Biochemist: Which surface does this minibinder cover on the bacterial DUF2695 domain-containing protein?

The target sequence is: MDEKQRKKELTKEFKQKQREAFEQSLPMERVLFEKLFDYLDIKLEENECDDTNKLTREFLTKNKIENNQAVLSWLSENGGYCDCEILANIEEKFD

The 80-residue starting binder is: NIIKKIIDKIVSILLSIFRYLMKKLRPIIRRLAARGLHSGKRRRAKKRAKKIKRGLYRFMHLVIKYRRMRIKERKAKRQQ

In silico complex, binder last:
Amino acid sequence: MDEKQRKKELTKEFKQKQREAFEQSLPMERVLFEKLFDYLDIKLEENECDDTNKLTREFLTKNKIENNQAVLSWLSENGGYCDCEILANIEEKFD
Amino acid sequence: NIIKKIIDKIVSILLSIFRYLMKKLRPIIRRLAARGLHSGKRRRAKKRAKKIKRGLYRFMHLVIKYRRMRIKERKAKRQQ
């Protein structure tokens, strides 16, 4: 077996495991995160970001998310301290 | 399409610059907000910091909308 080919196969397997770990780490369904990003895109046209996660909290309440504090903590740990950062920094992790 | 790939690289650079500037601005704005508006100097500094943040956000708004369009295009292609 070619050593280059073996390294490529191991790299592919490693990246797949990382994607699976990310999905397992999510504090709510991926679909809900995707809806959150659409919501923020619309709401940030109407409202300036106030350096808080106010709009994200409104989304979680509207969608009756019981573990909203876990979701908010996860977002801030991943670089989403405010609504504009959530849209700018967090959505790319779901790409 | 090579033009879209070039634009995507430019967008990535602009978003990196935006992240850097917001990282530097956030502690300044938080310190001013925590202390309130009890001093004229602090009130003026808070207003100036908010103006700078508003300008950065307005500039980056179009960049973020373009990136979101590209993300949705890639999702649509994966589902074909």
């Amino acid at each position: 077996m070619d050593e280059k080919q073996r390294k490529k196969e191991l790299t592919k397997e490693f990246k797949q495991k990382q994607r699976e770990a990310f999905e397992q780490s999510l504090p709510m369904e991926r679909v809900l995160f995707e809806k959150l990003f659409d919501y923020l895109d619309i709401k940030l046209e109407e409202n300036e970001c106030d350096d808080t996660n106010k709009l994200t909290r409104e989304f979680l309440t509207k969608n009756k998310i019981e573990n909203n504090q876990a979701v908010l903590s996860w977002l801030s740990e991943n670089g989403g301290y405010c609504d504009c950062e959530i849209l700018a920094n967090i959505e790319e992790k779901f790409d | 399409n090579i033009i879209k790939k070039i634009i995507d690289k430019i967008v990535s650079i602009l978003l990196s610059i935006f992240r850097y500037l917001m990282k530097k601005l956030r502690p300044i704005i938080r310190r001013l907000a925590a202390r309130g508006l009890h001093s004229g100097k602090r009130r003026r500094a808070k207003k100036r910091a908010k103006k700078i943040k508003r300008g950065l956000y307005r500039f980056m708004h179009l960049v973020i909308k373009y990136r979101r369009m590209r993300i949705k295009e890639r999702k649509a292609k994966r589902q074909q």

Structural biologist: It covers an acidic face of helices and loops, with a hydrophobic patch around the target's Phe37, Leu44 and Leu87. The binder's second helix, rich in arginine and lysine, supplies most contacts, with help from the first. All structures and outcomes here come from computation, with nothing measured at the bench.

Biochemist: What does the first trial, Lys72Ala in the binder, do?

Structural biologist: The modelled interaction stays about as strong. Alanine gives up the lysine's salt bridge to target Asp38 and finds no lasting partner, and the binder sits differently. The starting design remains the current lead.

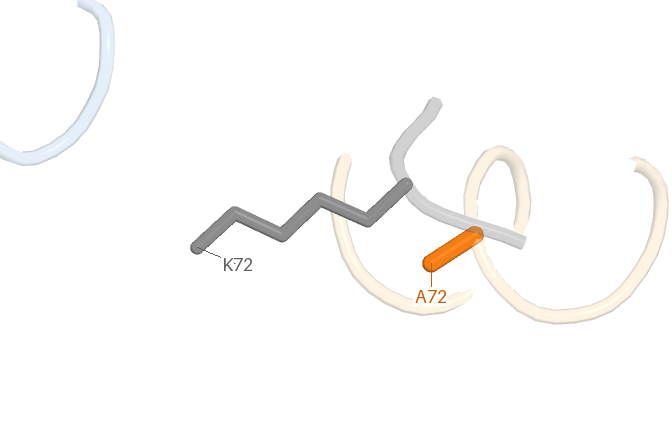
Lys72Ala, with the old binder laid onto the new pose, has no target residue near enough to draw; close-ups show old side chains gray, new ones orange and target residues blue. Here and below, any dashes link polar atoms that lie close in one sampled model; only those that persist from model to model count as bonds in the text.

Biochemist: How about Met22Pro, Lys65Ile and Lys75Arg together?

Structural biologist: The calculation disfavors them. Met22 only grazes target Cys84 and Glu85, while Lys65 pairs with target Asp41 and Glu45, and Lys75 with Glu34. The variant cannot be placed reliably, so its contacts are unknown. Losing the charge at 65 or disturbing the first helix could be responsible.

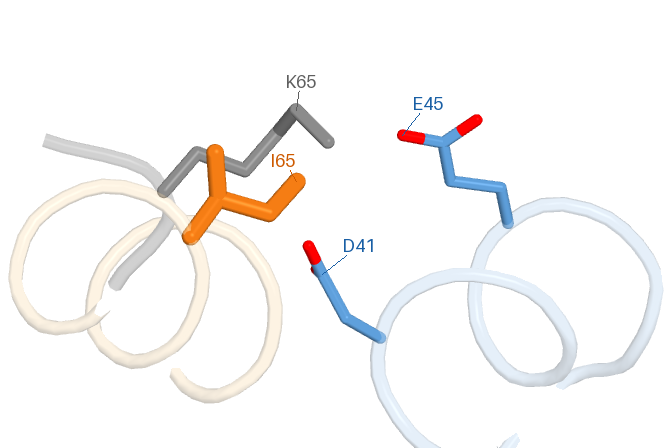
Lys65Ile, overlaid on the earlier pose, with target Asp41 and Glu45.

Biochemist: And Arg67Val alone?

Structural biologist: It is expected to be a weaker binder. Arg67 hydrogen-bonds to the target backbone at Leu87 and Ala88, rests against Ala88 and forms a salt bridge with Glu92. No dependable arrangement emerges for the variant, probably because valine's short, nonpolar side chain can supply neither the hydrogen bonds nor the charge.

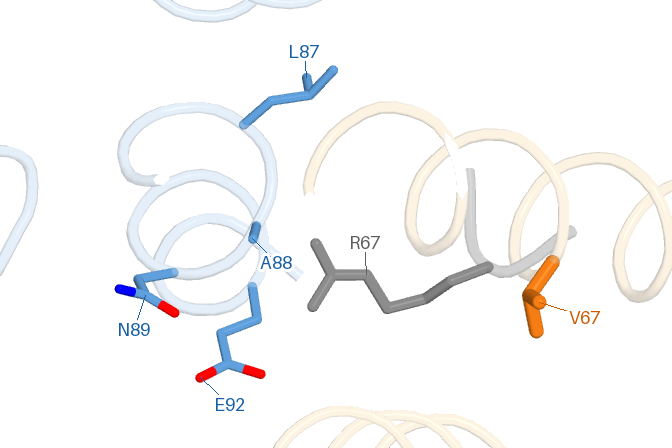
Arg67Val, overlaid on the earlier pose, near target Leu87, Ala88, Asn89 and Glu92.

Biochemist: What happens with Arg19Leu, Lys53Tyr and Arg74Tyr?

Structural biologist: The modelled interaction gets weaker. In the current lead, Arg19 hydrogen-bonds to the target's Ala88 backbone and Asn89 and pairs with Glu92, while Lys53 and Arg74 pair with target Asp51 and Asp95. The variant's placement is uncertain. Shedding so much positive charge against an acidic surface may hurt, but no single substitution can be blamed.

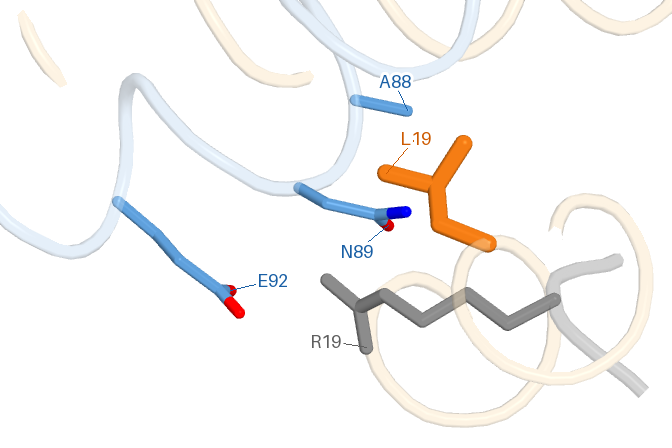
Arg19Leu, overlaid on the earlier pose, beside target Ala88, Asn89 and Glu92.

Biochemist: What if Arg19Leu comes with Lys53Arg?

Structural biologist: That pair is computed to be unfavorable. Leucine cannot reproduce Arg19's polar contacts, whereas arginine at 53 keeps the charge that faces target Asp51 but changes its shape. Without a trustworthy complex, their effects cannot be separated.

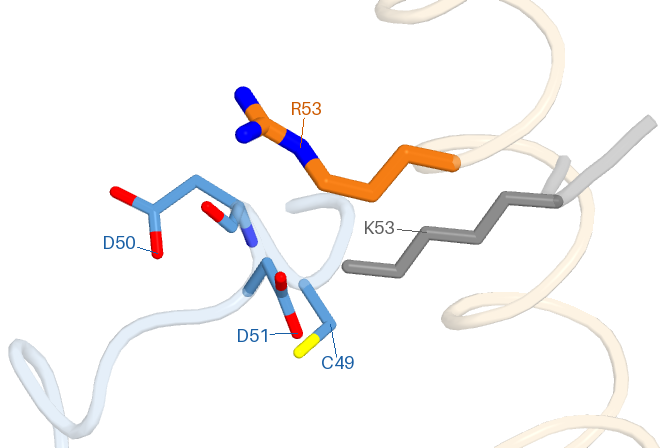
Lys53Arg, overlaid on the earlier pose, with target Cys49, Asp50 and Asp51.

Biochemist: How do Arg26Phe, Arg67Asn and Arg74Lys fare?

Structural biologist: They are disfavored by the calculation. Arg26 bridges target Asp51 and Glu85 and lies against Tyr81. Phenylalanine cannot form those salt bridges, and asparagine at 67 cannot form the one to target Glu92, though lysine at 74 stays positive. Lost charge pairing is a plausible cause, but the new contacts are unresolved.

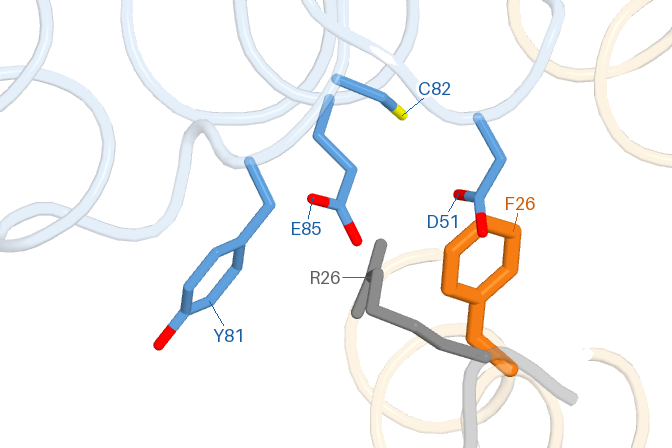
Arg26Phe, overlaid on the earlier pose, among target Asp51, Tyr81, Cys82 and Glu85.

Biochemist: What about Ile64Thr, Arg68Lys and Arg78Glu?

Structural biologist: Predicted binding is essentially unchanged, although the binder adopts another pose. Originally, Ile64 rests on target Leu87, and Arg68 lies across the hydrophobic patch while pairing with target Asp38, Asp41 and Glu91. Now Thr64 and Lys68 meet a target loop, hydrogen-bonding to the backbone of Cys49 and Asp50 respectively, and both touch Asp51. Position 78 loses its faint contact with target Asp95. The new contacts may offset the old, and the starting design stays the current lead.

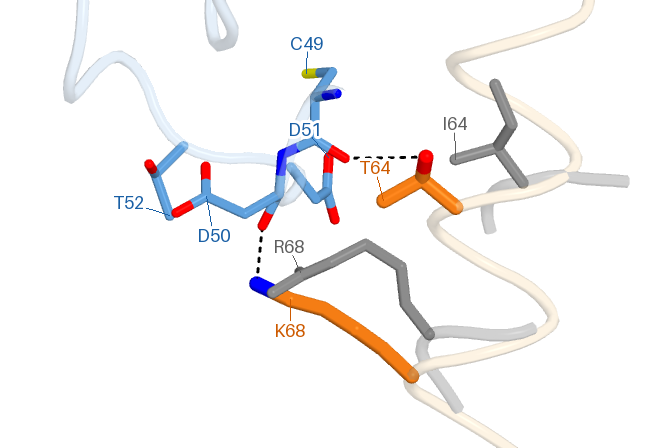
Arg68Lys and Ile64Thr, with the old binder laid onto the new pose, beside target Cys49, Asp50, Asp51 and Thr52.

Biochemist: And Arg19Leu, His61Lys and Lys75Arg?

Structural biologist: The modelled interaction gets much stronger, and this becomes the current lead. Leu19 trades arginine's polar bonds for packing against target Ala88 and Asn89. His61 leans on target Glu45, whereas Lys61 hydrogen-bonds to the backbone of Leu44. Arg75 keeps the salt bridge to target Glu34 and adds packing there. Meanwhile, binder Arg67 loses its hydrogen bond to target Leu87. Added charge and packing along the second helix may help, but the credit belongs to the set: Arg19Leu and Lys75Arg also appear in disfavored combinations.

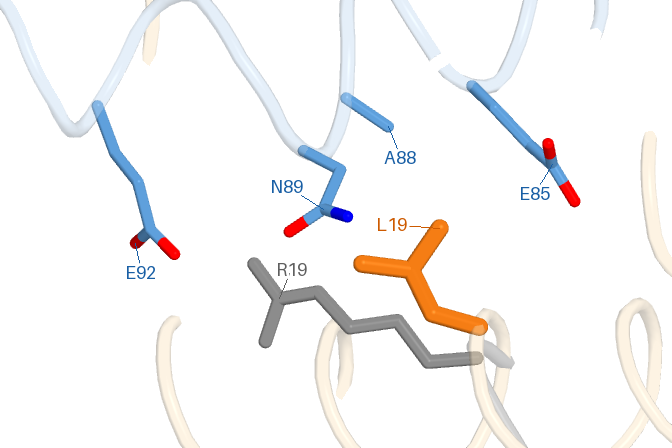
Arg19Leu with target Glu85, Ala88, Asn89 and Glu92.

Biochemist: From that design, what do Lys65Asp and Arg75Asp do?

Structural biologist: They are computed to be highly unfavorable. Lys65 pairs with target Asp41 and Glu45, and Arg75 with target Glu34. Aspartates would put negative charge opposite those acids, so repulsion is a likely reason that no convincing complex emerges.

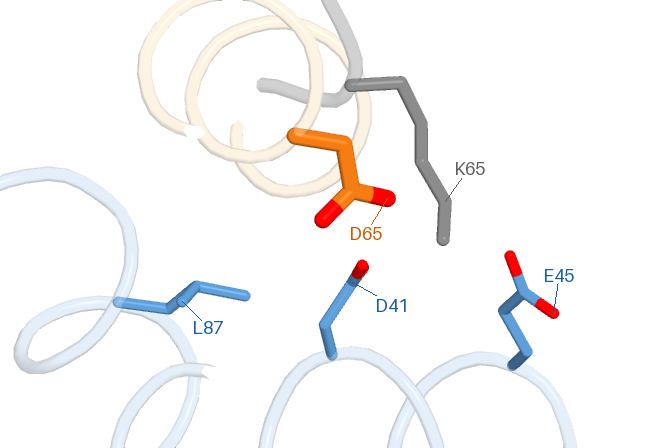
Lys65Asp, overlaid on the earlier pose, near target Asp41, Glu45 and Leu87.

Biochemist: How does the trial with Arg68Trp and Arg78Tyr turn out?

Structural biologist: The variant is expected to be a far weaker binder. Arg68 combines packing against target Phe37 and Leu87 with salt bridges to Asp38, Asp41 and Glu91, and in the current lead Arg78 pairs with target Asp95. The variant has no reliable placement. Aromatic rings offer bulk, but presumably cannot replace those flexible, charged side chains.

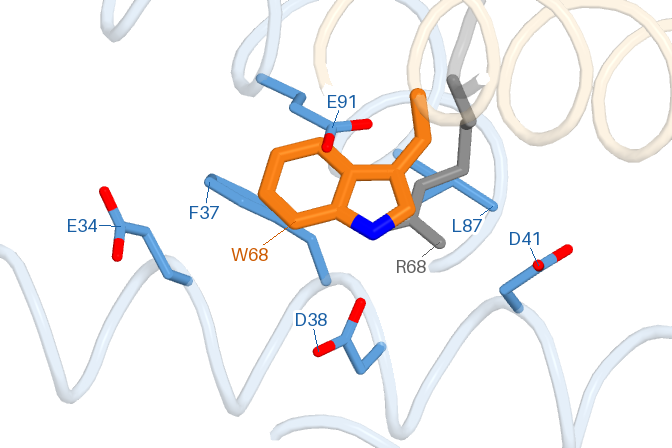
Arg68Trp, overlaid on the earlier pose, among target Phe37, Asp38, Asp41, Leu87 and Glu91.

Biochemist: What about Arg78Lys by itself?

Structural biologist: The calculation strongly disfavors it. Lysine keeps the charge yet loses the salt bridge to target Asp95. Elsewhere, binder Tyr57 loses its packing against target Leu44, and binder Ile71 against Asp95. Arginine's longer reach and broad guanidinium group may help hold this helix in place.

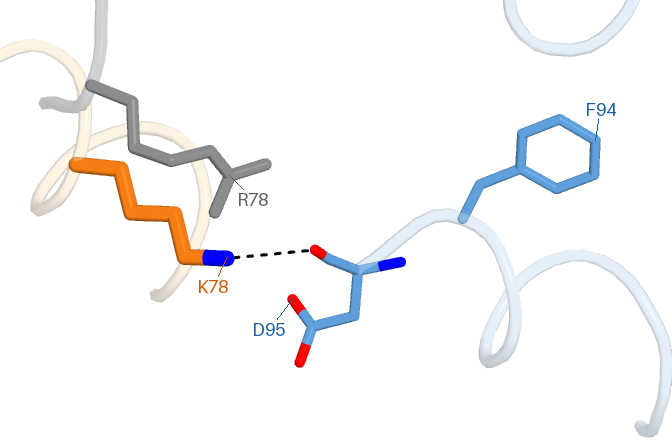
Arg78Lys beside target Phe94 and Asp95.

Biochemist: And Ile71Tyr with Arg74Gln?

Structural biologist: The modelled interaction weakens sharply. Ile71 sits against target Glu91 and Asp95, and Arg74 pairs with that same aspartate. Tyrosine might crowd the site, and glutamine removes a charge, but the variant's geometry is too uncertain to say which matters.

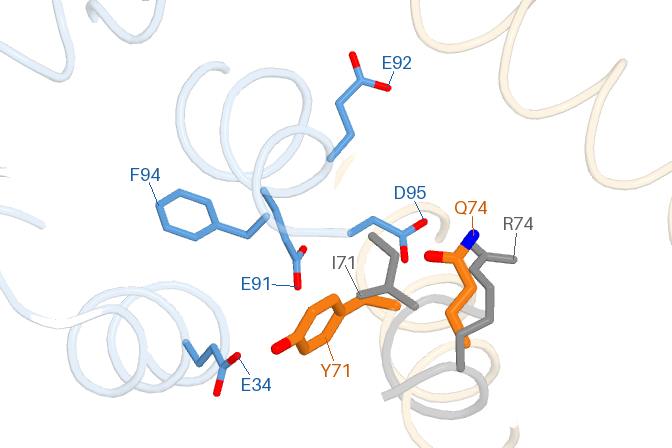
Ile71Tyr and Arg74Gln, overlaid on the earlier pose, near target Glu91, Glu92, Phe94 and Asp95.

Biochemist: What comes of Phe18Tyr and Lys53Arg?

Structural biologist: The pair is favored by the calculation, and both enter the current lead. Phe18 has no persistent contact, while Tyr18 just brushes target Cys84 and Ala88. Arg53 still lies against target Asp51 but lacks lysine's salt bridge. These small shifts don't clearly explain the gain.

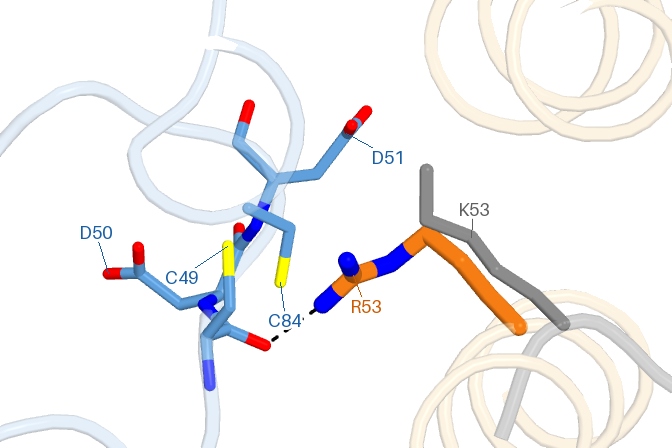
Lys53Arg with target Cys49, Asp50, Asp51 and Cys84.

Biochemist: What does Leu62Pro do?

Structural biologist: It is expected to give a stronger binder, and it is carried forward. Neither leucine nor proline at this second-helix position makes a steady contact with the target, so the contacts offer no explanation. Proline usually bends or destabilizes a helix, which makes this a poor result to generalize from.

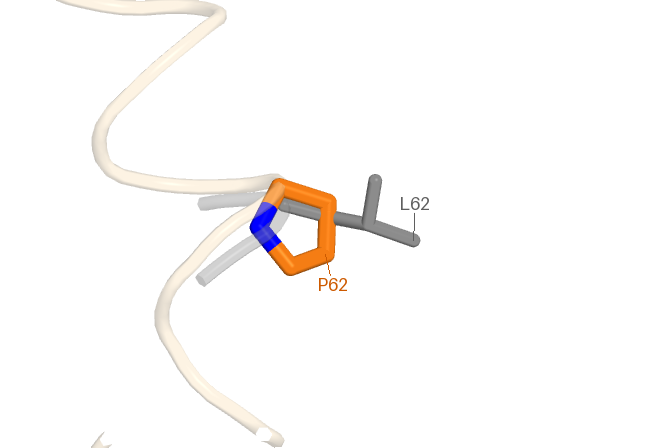
Leu62Pro, with no target residue near enough to draw.

Biochemist: How about Leu19Arg, Arg53Lys and Arg75Glu?

Structural biologist: Together they are computed to be very unfavorable. In the current lead, Leu19 touches target Glu85 and Asn89, Arg53 touches target Asp51, and Arg75 pairs with target Glu34. Two substitutions restore starting residues, while the third would set an acid against an acid. That repulsion may contribute, though it isn't isolated and the variant has no clear binding mode.

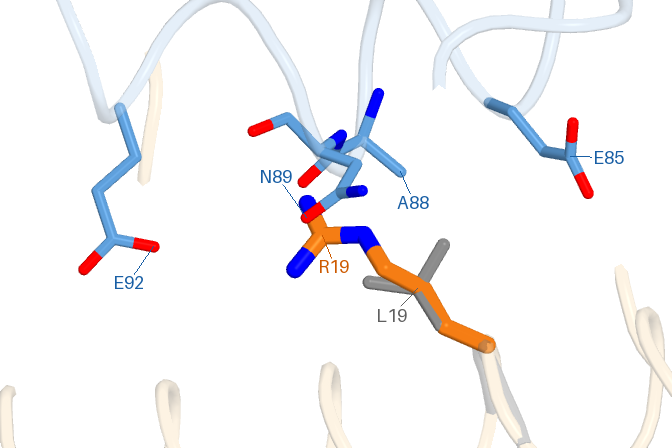
Leu19Arg, overlaid on the earlier pose, beside target Glu85, Ala88, Asn89 and Glu92.

Biochemist: And Tyr18Arg with Arg68Gln?

Structural biologist: The modelled interaction becomes much weaker. Tyr18 rests on target Ala88 in the current lead, and Arg68 retains its packing and its salt bridges to target Asp38, Asp41 and Glu91. The new contacts cannot be assigned. Shorter, neutral glutamine probably cannot sustain that network, although losing the ring at 18 could also matter.

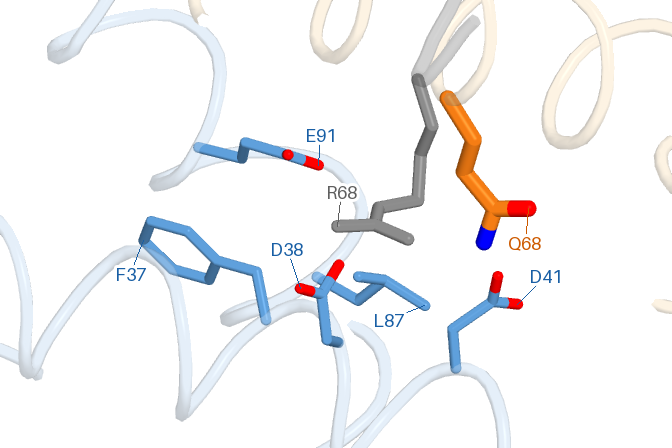
Arg68Gln, overlaid on the earlier pose, among target Phe37, Asp38, Asp41, Leu87 and Glu91.

Biochemist: Which design comes out best overall?

Structural biologist: The one carrying Phe18Tyr, Arg19Leu, Lys53Arg, His61Lys, Leu62Pro and Lys75Arg. It is expected to be a far stronger binder than the start, and its interface is predicted with confidence.

Its sequence is: NIIKKIIDKIVSILLSIYLYLMKKLRPIIRRLAARGLHSGKRRRAKKRAKKIRRGLYRFMKPVIKYRRMRIKERRAKRQQ

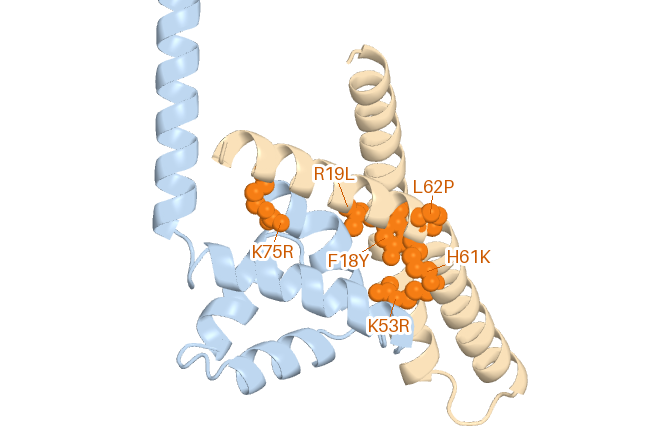
The whole final complex, with the target pale blue, the binder pale orange and side chains that differ from the start as orange spheres.

Biochemist: So what does this target want from a binder?

Structural biologist: The predictions favor long, positive side chains facing its acids. On the binder's second helix, Arg54 meets target Glu48, Lys61 meets Glu45, Lys65 meets Asp41 and Glu45, and Arg75 meets Glu34. Binder Arg67 pairs with target Glu92, while Arg74 and Arg78 share target Asp95. In the middle, binder Arg68 spans the hydrophobic patch and the acids around it, and from the first helix Arg26 reaches target Asp51 and Glu85. The case for arginine is clearest at 67 and 78, where single substitutions are disfavored, whereas Lys72 appears dispensable.

Between the charges, the favored design uses hydrophobic or aromatic packing: binder Tyr57 on target Leu44 and Cys84, Ile64 on Leu87 and Ala88, and Ile71 on Glu91 and Asp95. The binder's Tyr18, Leu19 and Arg53 also pack, but are supported only in combination. Context matters, since Leu19 and Arg53 are disfavored as a pair in the starting design yet coexist in the best one.

The predictions argue against acids at binder positions 65 and 75, against combinations that put neutral residues at 26, 68 or 74, and against assuming that lysine can stand in for arginine.